Designing a minibinder against bacterial dihydrofolate reductase

The target is a bacterial dihydrofolate reductase, an enzyme of folate metabolism, and the binder has 91 residues. All structures here are computed, and every verdict on binding is a prediction drawn from them, not a measurement.

Target sequence: MRISAIAAIDQRGVLGKNNTIPWHLPADLKYFKKITLNHAVVMGSKTYASIGKPLPHRTNIILSKNPKYSAEGCLVFSSPKESIDYAKNHGIEEFFVIGGAQIFKAFWPSITKIYLTKIDTIVEGGDTWFPSLGSEWTLTNSDCFTADEKNPYDYCFCEYIKHNG

Starting design: GKYPDLPEEEMKRRFIALMKQLYENPDSLTPEEIEERLKEILGRSFARVKQSIDDYKSGKVKSAKELRSQMIDTMIAYLDFEEEDFKDIDY

Modelled complex:
């Protein structure tokens, strides 16, 4: 089973501001759906609250330390290990960590692939960050686009793999 | 809560109808009326469009077309809508 992260960041690595995504980028919304569709996704309860309902056609997993937390249509686990064990036991081929920042950090030792959208902007007052990529990460794909009528930023869809170094 | 989730097909029908209303008659509803309709239609999924409607109310989103575009893009991305559901609407 592969454990992947998927995220979008500004030029400084910012994921969000005040529990919101600080841009509207339809191309990234479509990319997120394309990459994650028919797979498992794992997120924190704050991220789930911002989505509102389970993402369709995906296994929705929420990490919460609150033993009374539940969410209709979602699986709830208290640790990354429990969620990973569940995914392995159910034949899940790829498991997507979708945020927020604490969840990326919690899964970081287990993540071997990153789908990272780099958006050519600087968010003032950003308060959540994606982890820094060290030398163990190799850029394997970069697909870049200029702003257009619906997408008001330049952006690149980047893929990184963790090499056995 | 105050805004229970509707059955999915009813939610979809009413959301498409609201987008068509905003397309055909962009001044028919105030931003506050649009927000209330969205809460009624989307229930928990209102969370996904809250930023777009807040930006419209503040003037950061400057037109009904831009609001409609953001909401439709979001619904296709996060809910079980397709582009064809909005084929009669320029967004």
């Amino acid at each position: 089973m592969r454990i992947s992260a998927i995220a979008a960041i500004d030029q400084r690595g910012v994921l969000g501001k005040n529990n919101t995504i600080p841009w509207h980028l339809p191309a990234d919304l479509k990319y997120f759906k394309k990459i994650t569709l028919n797979h498992a996704v794992v997120m924190g309860s704050k991220t789930y609250a911002s989505i509102g309902k389970p993402l369709p056609h995906r296994t929705n997993i929420i990490l919460s330390k609150n033993p009374k937390y539940s969410a209709e249509g979602c699986l709830v686990f208290s640790s990354p290990k429990e969620s990973i064990d569940y995914a392995k036991n159910h034949g899940i081929e790829e498991f997507f960590v979708i945020g927020g920042a604490q969840i990326f950090k919690a899964f970081w030792p287990s993540i071997t692939k990153i789908y990272l959208t780099k958006i050519d902007t600087i968010v003032e007052g950003g308060d959540t960050w994606f982890p820094s990529l060290g030398s163990e990460w190799t850029l394997t794909n970069s697909d870049c686009f200029t702003a257009d009528e619906k997408n008001p930023y330049d952006y690149c869809f980047c893929e990184y793999i963790k090499h056995n170094g | 809560g105050k805004y229970p989730d509707l059955p999915e097909e009813e939610m979809k029908r009413r959301f498409i109808a609201l987008m068509k209303q905003l397309y055909e008659n962009p001044d028919s509803l105030t931003p506050e009326e649009i927000e209330e309709r969205l809460k009624e239609i989307l229930g928990r999924s209102f969370a996904r469009v809250k930023q777009s409607i807040d930006d419209y109310k503040s003037g950061k989103v400057k037109s009904a077309k831009e609001l409609r575009s953001q909401m439709i893009d979001t619904m296709i991305a996060y809910l079980d809508f397709e582009e064809e559901d909005f084929k009669d609407i320029d967004y």

The starting design meets the target mainly through helices 3 and 4. On helix 3, R44, A47, R48 and Q51 lie along target residues S50 to K53 and T20. On helix 4, D73 hydrogen-bonds to target H24 and forms a salt bridge with target K150, while A77 and Y78 rest on target L29. In the following loop, binder D80 and E83 reach target H57 and K30, respectively. Each step mutates the best design so far and is compared with it.

1. Problem: What happens when I76W and A77Y put aromatic rings on helix 4?

Solution: Predicted affinity is far lower. Originally, the binder's I76 backbone hydrogen-bonds to target K33 and A77 touches target L29. The mutant cannot be placed reliably, so crowding is only a guess, and neither ring can be singled out. The starting design stays.

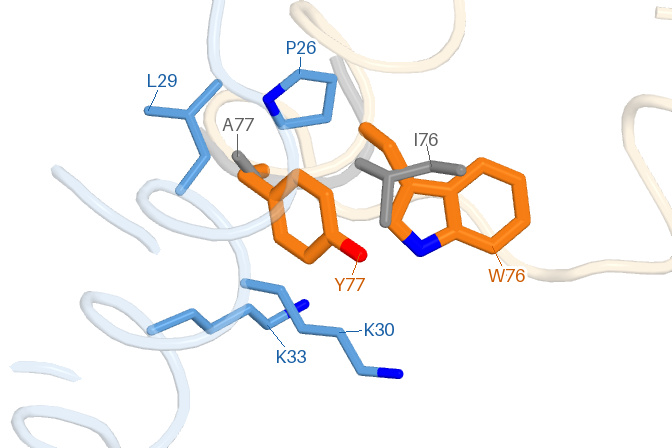
I76W and A77Y near target P26, L29, K30 and K33, with old side chains gray, new ones orange and target residues blue. In every panel, a dashed line is a polar contact in that particular model; the text follows the consensus of the predictions, so the two can differ.

2. Problem: How does A77Y fare alongside R48E on helix 3?

Solution: The pair is predicted to impair binding and is dropped. E48 still touches target I51 but lacks arginine's hydrogen bond to the target's S50 backbone. Y77 extends from target L29 to K30, and binder E83 loses its salt bridge with that lysine. Either mutation could contribute.

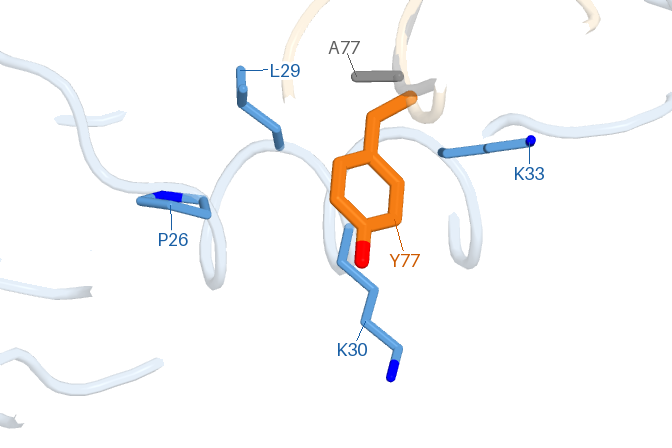
A77Y beside target P26, L29, K30 and K33.

3. Problem: Does R13K, on helix 1, make a difference?

Solution: Computed binding is about the same. Both side chains are positive and neither holds a steady contact with the target, so the binder keeps R13.

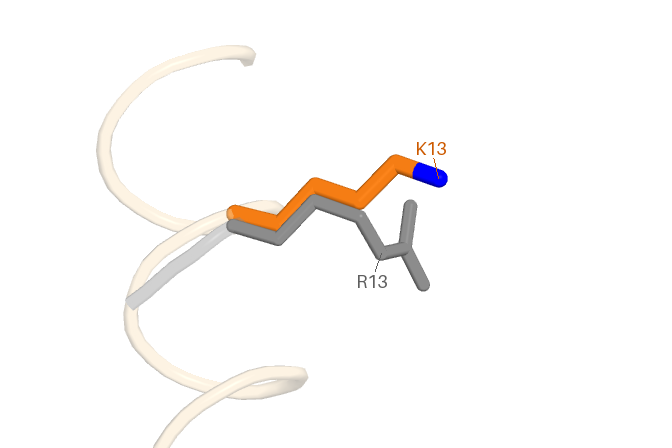
R13K, with no target residue near enough to draw.

4. Problem: What does S69E do on helix 4?

Solution: Predicted affinity hardly moves, and the mutation is left behind. Serine grazes target K150, but glutamate finds no lasting partner despite its complementary charge. Binder D73 also loses its salt bridge to K150, suggesting that this bridge is dispensable.

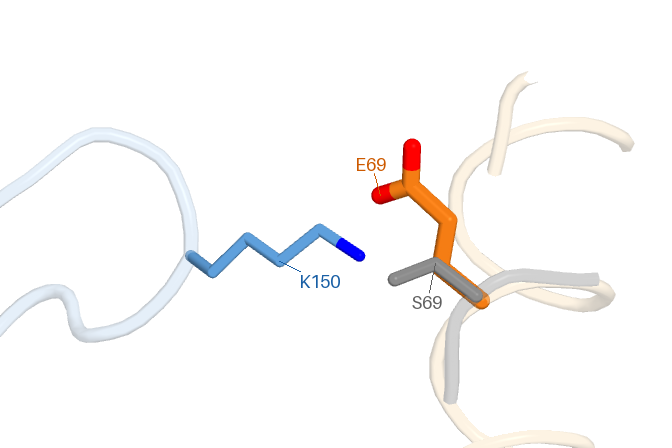
S69E near target K150.

5. Problem: What follows from A77L on helix 4 with F81M in the next loop?

Solution: The modelled interaction gets much weaker, so both are discarded. L77 touches target K30 as well as L29, while M81 loses phenylalanine's faint contact with target K33. Binder R48 shifts its hydrogen bonding from the target's S50 backbone to that of I51 and K53, hinting that the binder sits differently.

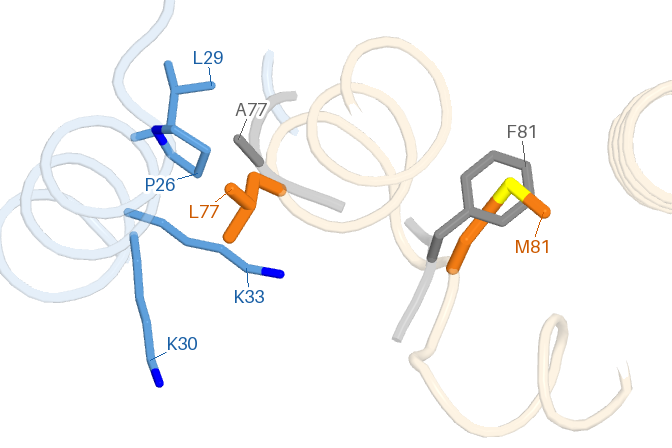
A77L and F81M near target P26, L29, K30 and K33.

6. Problem: How do A77Q and F81I perform at those same positions?

Solution: Computed binding goes down sharply, and neither is kept. Q77 spreads from target L29 to F32 and K33, while I81, like phenylalanine, only brushes K33. New contacts appear elsewhere, but binder D73 loses its hydrogen bond to target H24. The longer residue at 77 may displace helix 4.

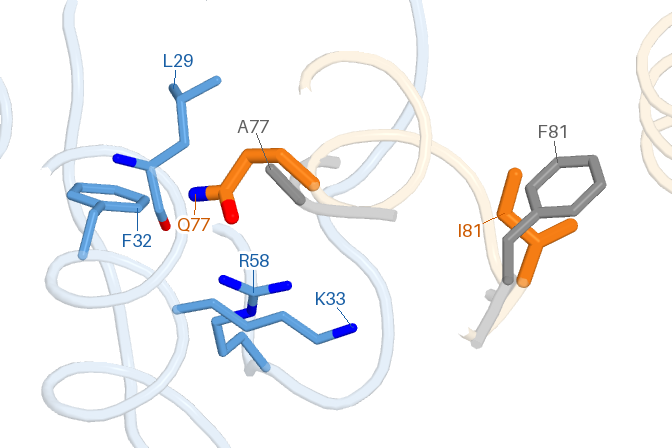
A77Q and F81I near target L29, F32, K33 and R58.

7. Problem: What if A77L is paired with S45A on helix 3?

Solution: This is predicted to impair binding severely and is set aside. A45 settles against target K53, which serine only skimmed. L77 again reaches target K30, and binder D73's hydrogen bond to target H24 disappears. Leucine has now failed with different partners, making it the likelier cause.

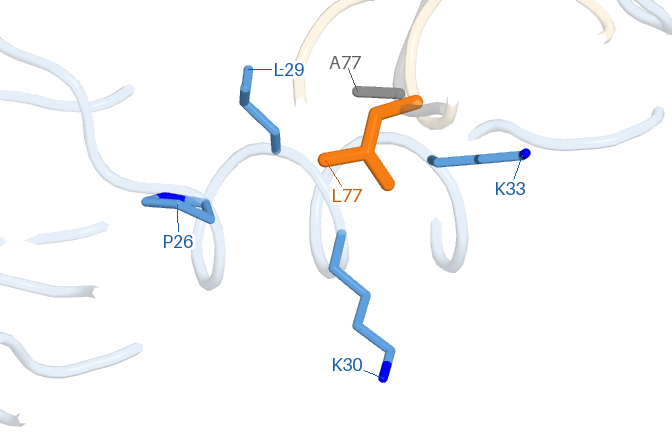
A77L beside target P26, L29, K30 and K33.

8. Problem: What does A77D do by itself?

Solution: Predicted affinity is much lower, so alanine stays. D77 touches target L29 and K30 without forming a salt bridge, and binder R48 shifts as in step 5. Here position 77 alone is responsible. Every replacement tried, whether aromatic, aliphatic, polar or charged, is larger than alanine, which suggests a lack of room against L29.

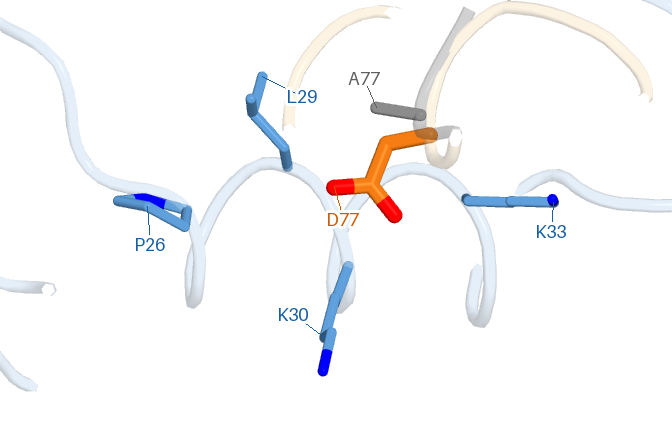
A77D beside target P26, L29, K30 and K33.

9. Problem: What is the effect of R48M on helix 3?

Solution: The modelled interaction gets stronger, and this becomes the best design so far. Methionine gives up arginine's contact and hydrogen bond with target S50 but stays against target I51, while binder Y78 gains contact with target F32. A flexible, nonpolar side chain plausibly suits isoleucine better than a charged one.

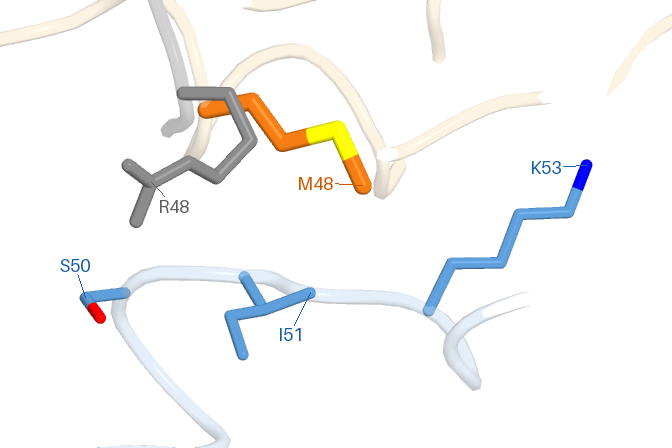
R48M beside target S50, I51 and K53.

10. Problem: What comes of R44N on helix 3 with D73L on helix 4?

Solution: Computed binding goes down steeply, and the pair is dropped. N44 rests on target G52, in a region arginine now only grazes. L73 still touches target P26 but cannot make aspartate's hydrogen bond to target H24 or salt bridge to K150. Binder Q51 also loses its hold on target T20 and I21, and a new salt bridge from binder K65 to target E149 does not compensate.

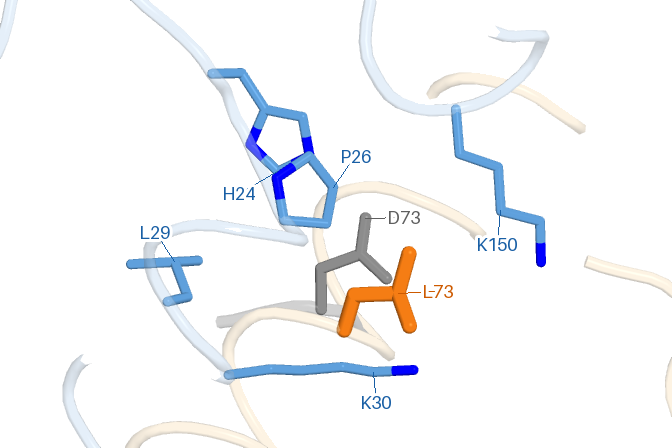
D73L among target H24, P26, L29, K30 and K150.

11. Problem: How does R44N behave with K57M, also on helix 3?

Solution: Predicted affinity is essentially unchanged, so neither is adopted. N44 again meets target G52, and binder position 57 has no stable contact before or after. Since R44N is tolerated here, D73L probably caused the loss in step 10.

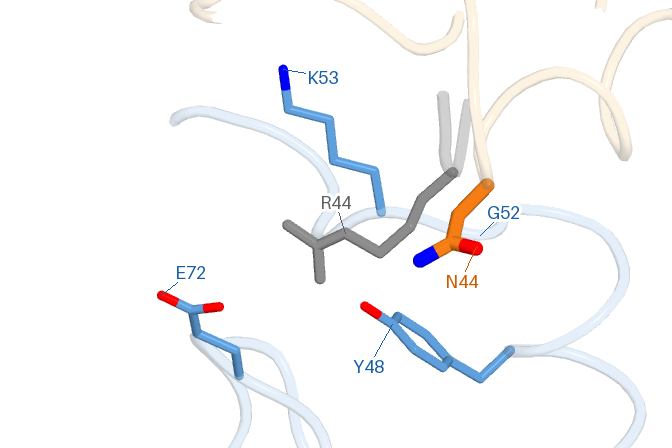
R44N near target Y48, G52, K53 and E72.

12. Problem: What about M48D on helix 3 with L79F, just past helix 4?

Solution: The modelled interaction gets far weaker, and both are discarded. Where leucine had only light contacts, F79 presses on target K53 and P56 and makes a backbone hydrogen bond to target K33. D48 still touches target I51, but now puts a charge against a nonpolar side chain. That mismatch, the ring's bulk or both could be responsible.

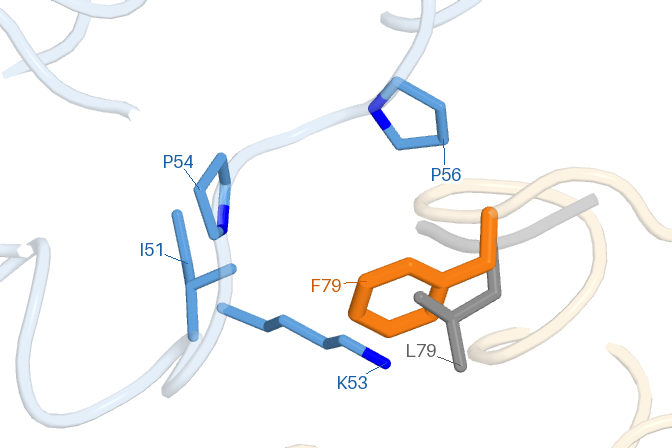
L79F near target I51, K53, P54 and P56.

13. Problem: What do I53M on helix 3 and T74K on helix 4 bring?

Solution: Predicted affinity is higher, and both are carried forward. The longer K74 lies against target H24, which threonine hardly reached, and binder D80 gains packing against target H57. Binder position 53 makes no steady contact either way. T74K is therefore the more natural explanation, although it is never tested alone.

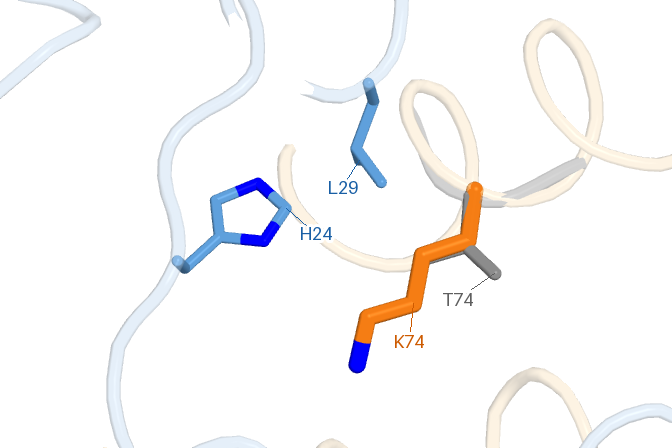
T74K beside target H24 and L29.

14. Problem: Do R44K on helix 3 and R68M on helix 4 matter?

Solution: Computed binding holds roughly level, and the arginines stay. K44 only brushes target K53, which R44 was resting on, so that contact seems to count for little. Neither residue at binder position 68 engages the target steadily.

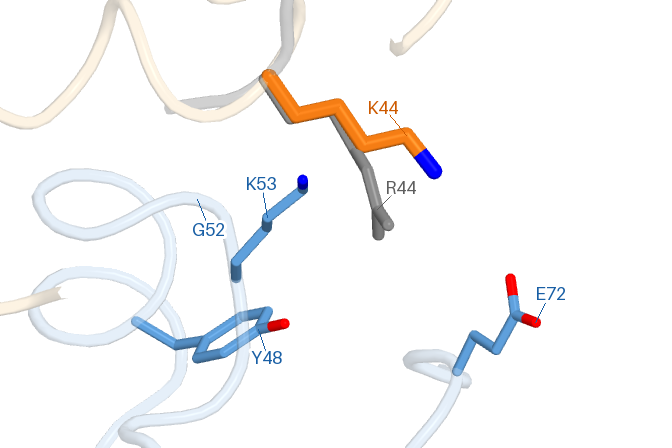
R44K near target Y48, G52, K53 and E72.

15. Problem: What does A64V change on helix 4?

Solution: The modelled interaction is about as strong as before. Valine adds bulk but, like alanine, has no lasting target contact, and it is not kept.

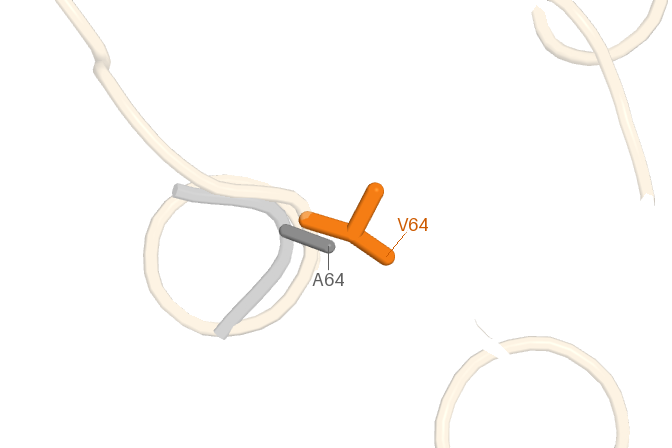
A64V, with no target residue close enough to show.

16. Problem: What happens with the glycine mutations A47G on helix 3 and L79G in the loop?

Solution: Predicted affinity stays about level, so neither is retained. G47 gives up alanine's packing against target S50 and I51, while G79, like leucine, skims target K33 and P56. Binder F81 gains a backbone hydrogen bond and E82 a salt bridge, both with target K33, so gains and losses may cancel.

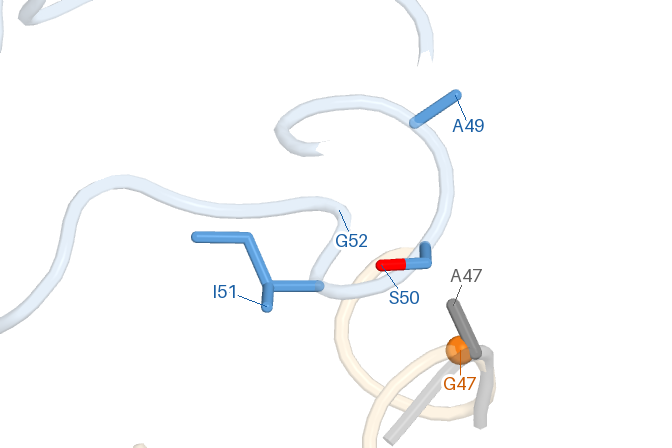
A47G beside target A49, S50, I51 and G52.

17. Problem: How does Q21E on helix 1 fare?

Solution: Computed binding shows no clear change, and glutamine stays. Neither residue contacts the target steadily. Binder Y78 loses its contact with target L29, at no evident cost.

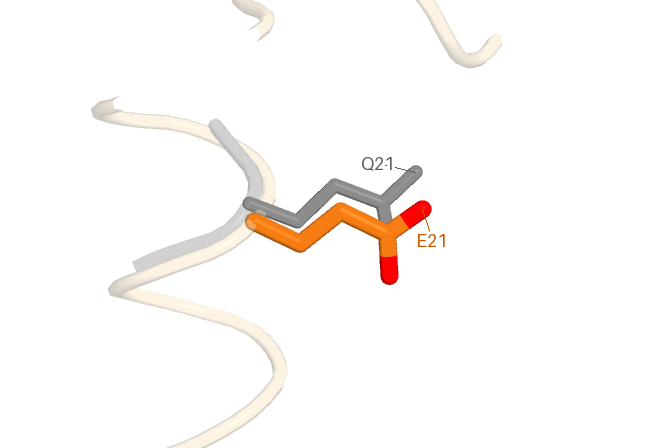
Q21E, with no target residue in drawing range.

18. Problem: What results from A17E on helix 1 with L79S in the loop?

Solution: The pair is predicted to improve binding and is kept. S79 makes a backbone hydrogen bond to target K33, which leucine merely grazed, while binder position 17 has no steady contact before or after. A small polar residue may help the loop settle. However, F79 made the same bond in step 12, and A17E may contribute, so the contacts do not fully explain the gain.

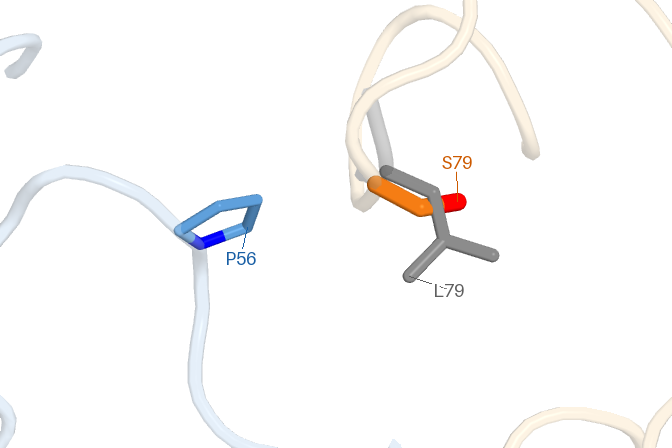
L79S near target P56.

The best design overall comes from step 18 and carries A17E, R48M, I53M, T74K and L79S. Its predicted binding is far stronger than that of the starting design, and its interface is modelled with confidence.

Final design: GKYPDLPEEEMKRRFIELMKQLYENPDSLTPEEIEERLKEILGRSFAMVKQSMDDYKSGKVKSAKELRSQMIDKMIAYSDFEEEDFKDIDY

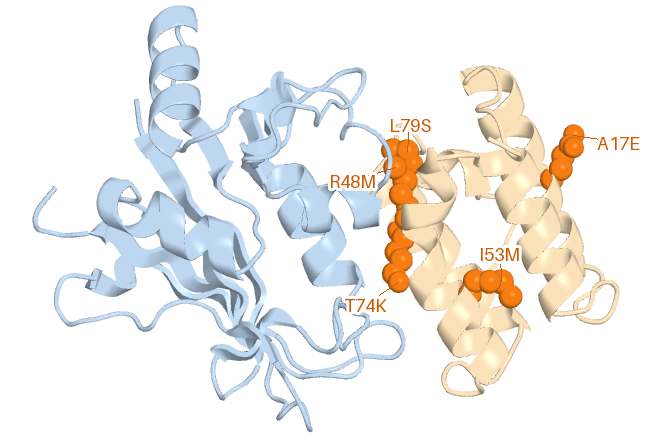
The final complex, with the target pale blue, the binder pale orange and side chains that differ from the start as orange spheres.

What does this target want from a binder? The predictions favor nonpolar contact with target I51, supplied by binder M48, A47 and Y78, and a small alanine at binder position 77 against target L29. Around target H24, they favor aspartate at 73 for its hydrogen bond and probably a long side chain such as lysine at 74. In the loop, serine at 79 appears suitable, joining I76 in backbone hydrogen bonding to target K33. Binder Q51, D80 and E83 add polar links to target I21, H57 and K30, respectively, though none is tested by mutation.

Above all, the predictions argue against enlarging position 77. With less certainty, since these mutations come in pairs, they disfavor leucine at 73, an acidic residue at 48 and a bulky ring at 76 or 79. Position 44 appears tolerant, and single mutations away from the interface leave computed binding about where it was.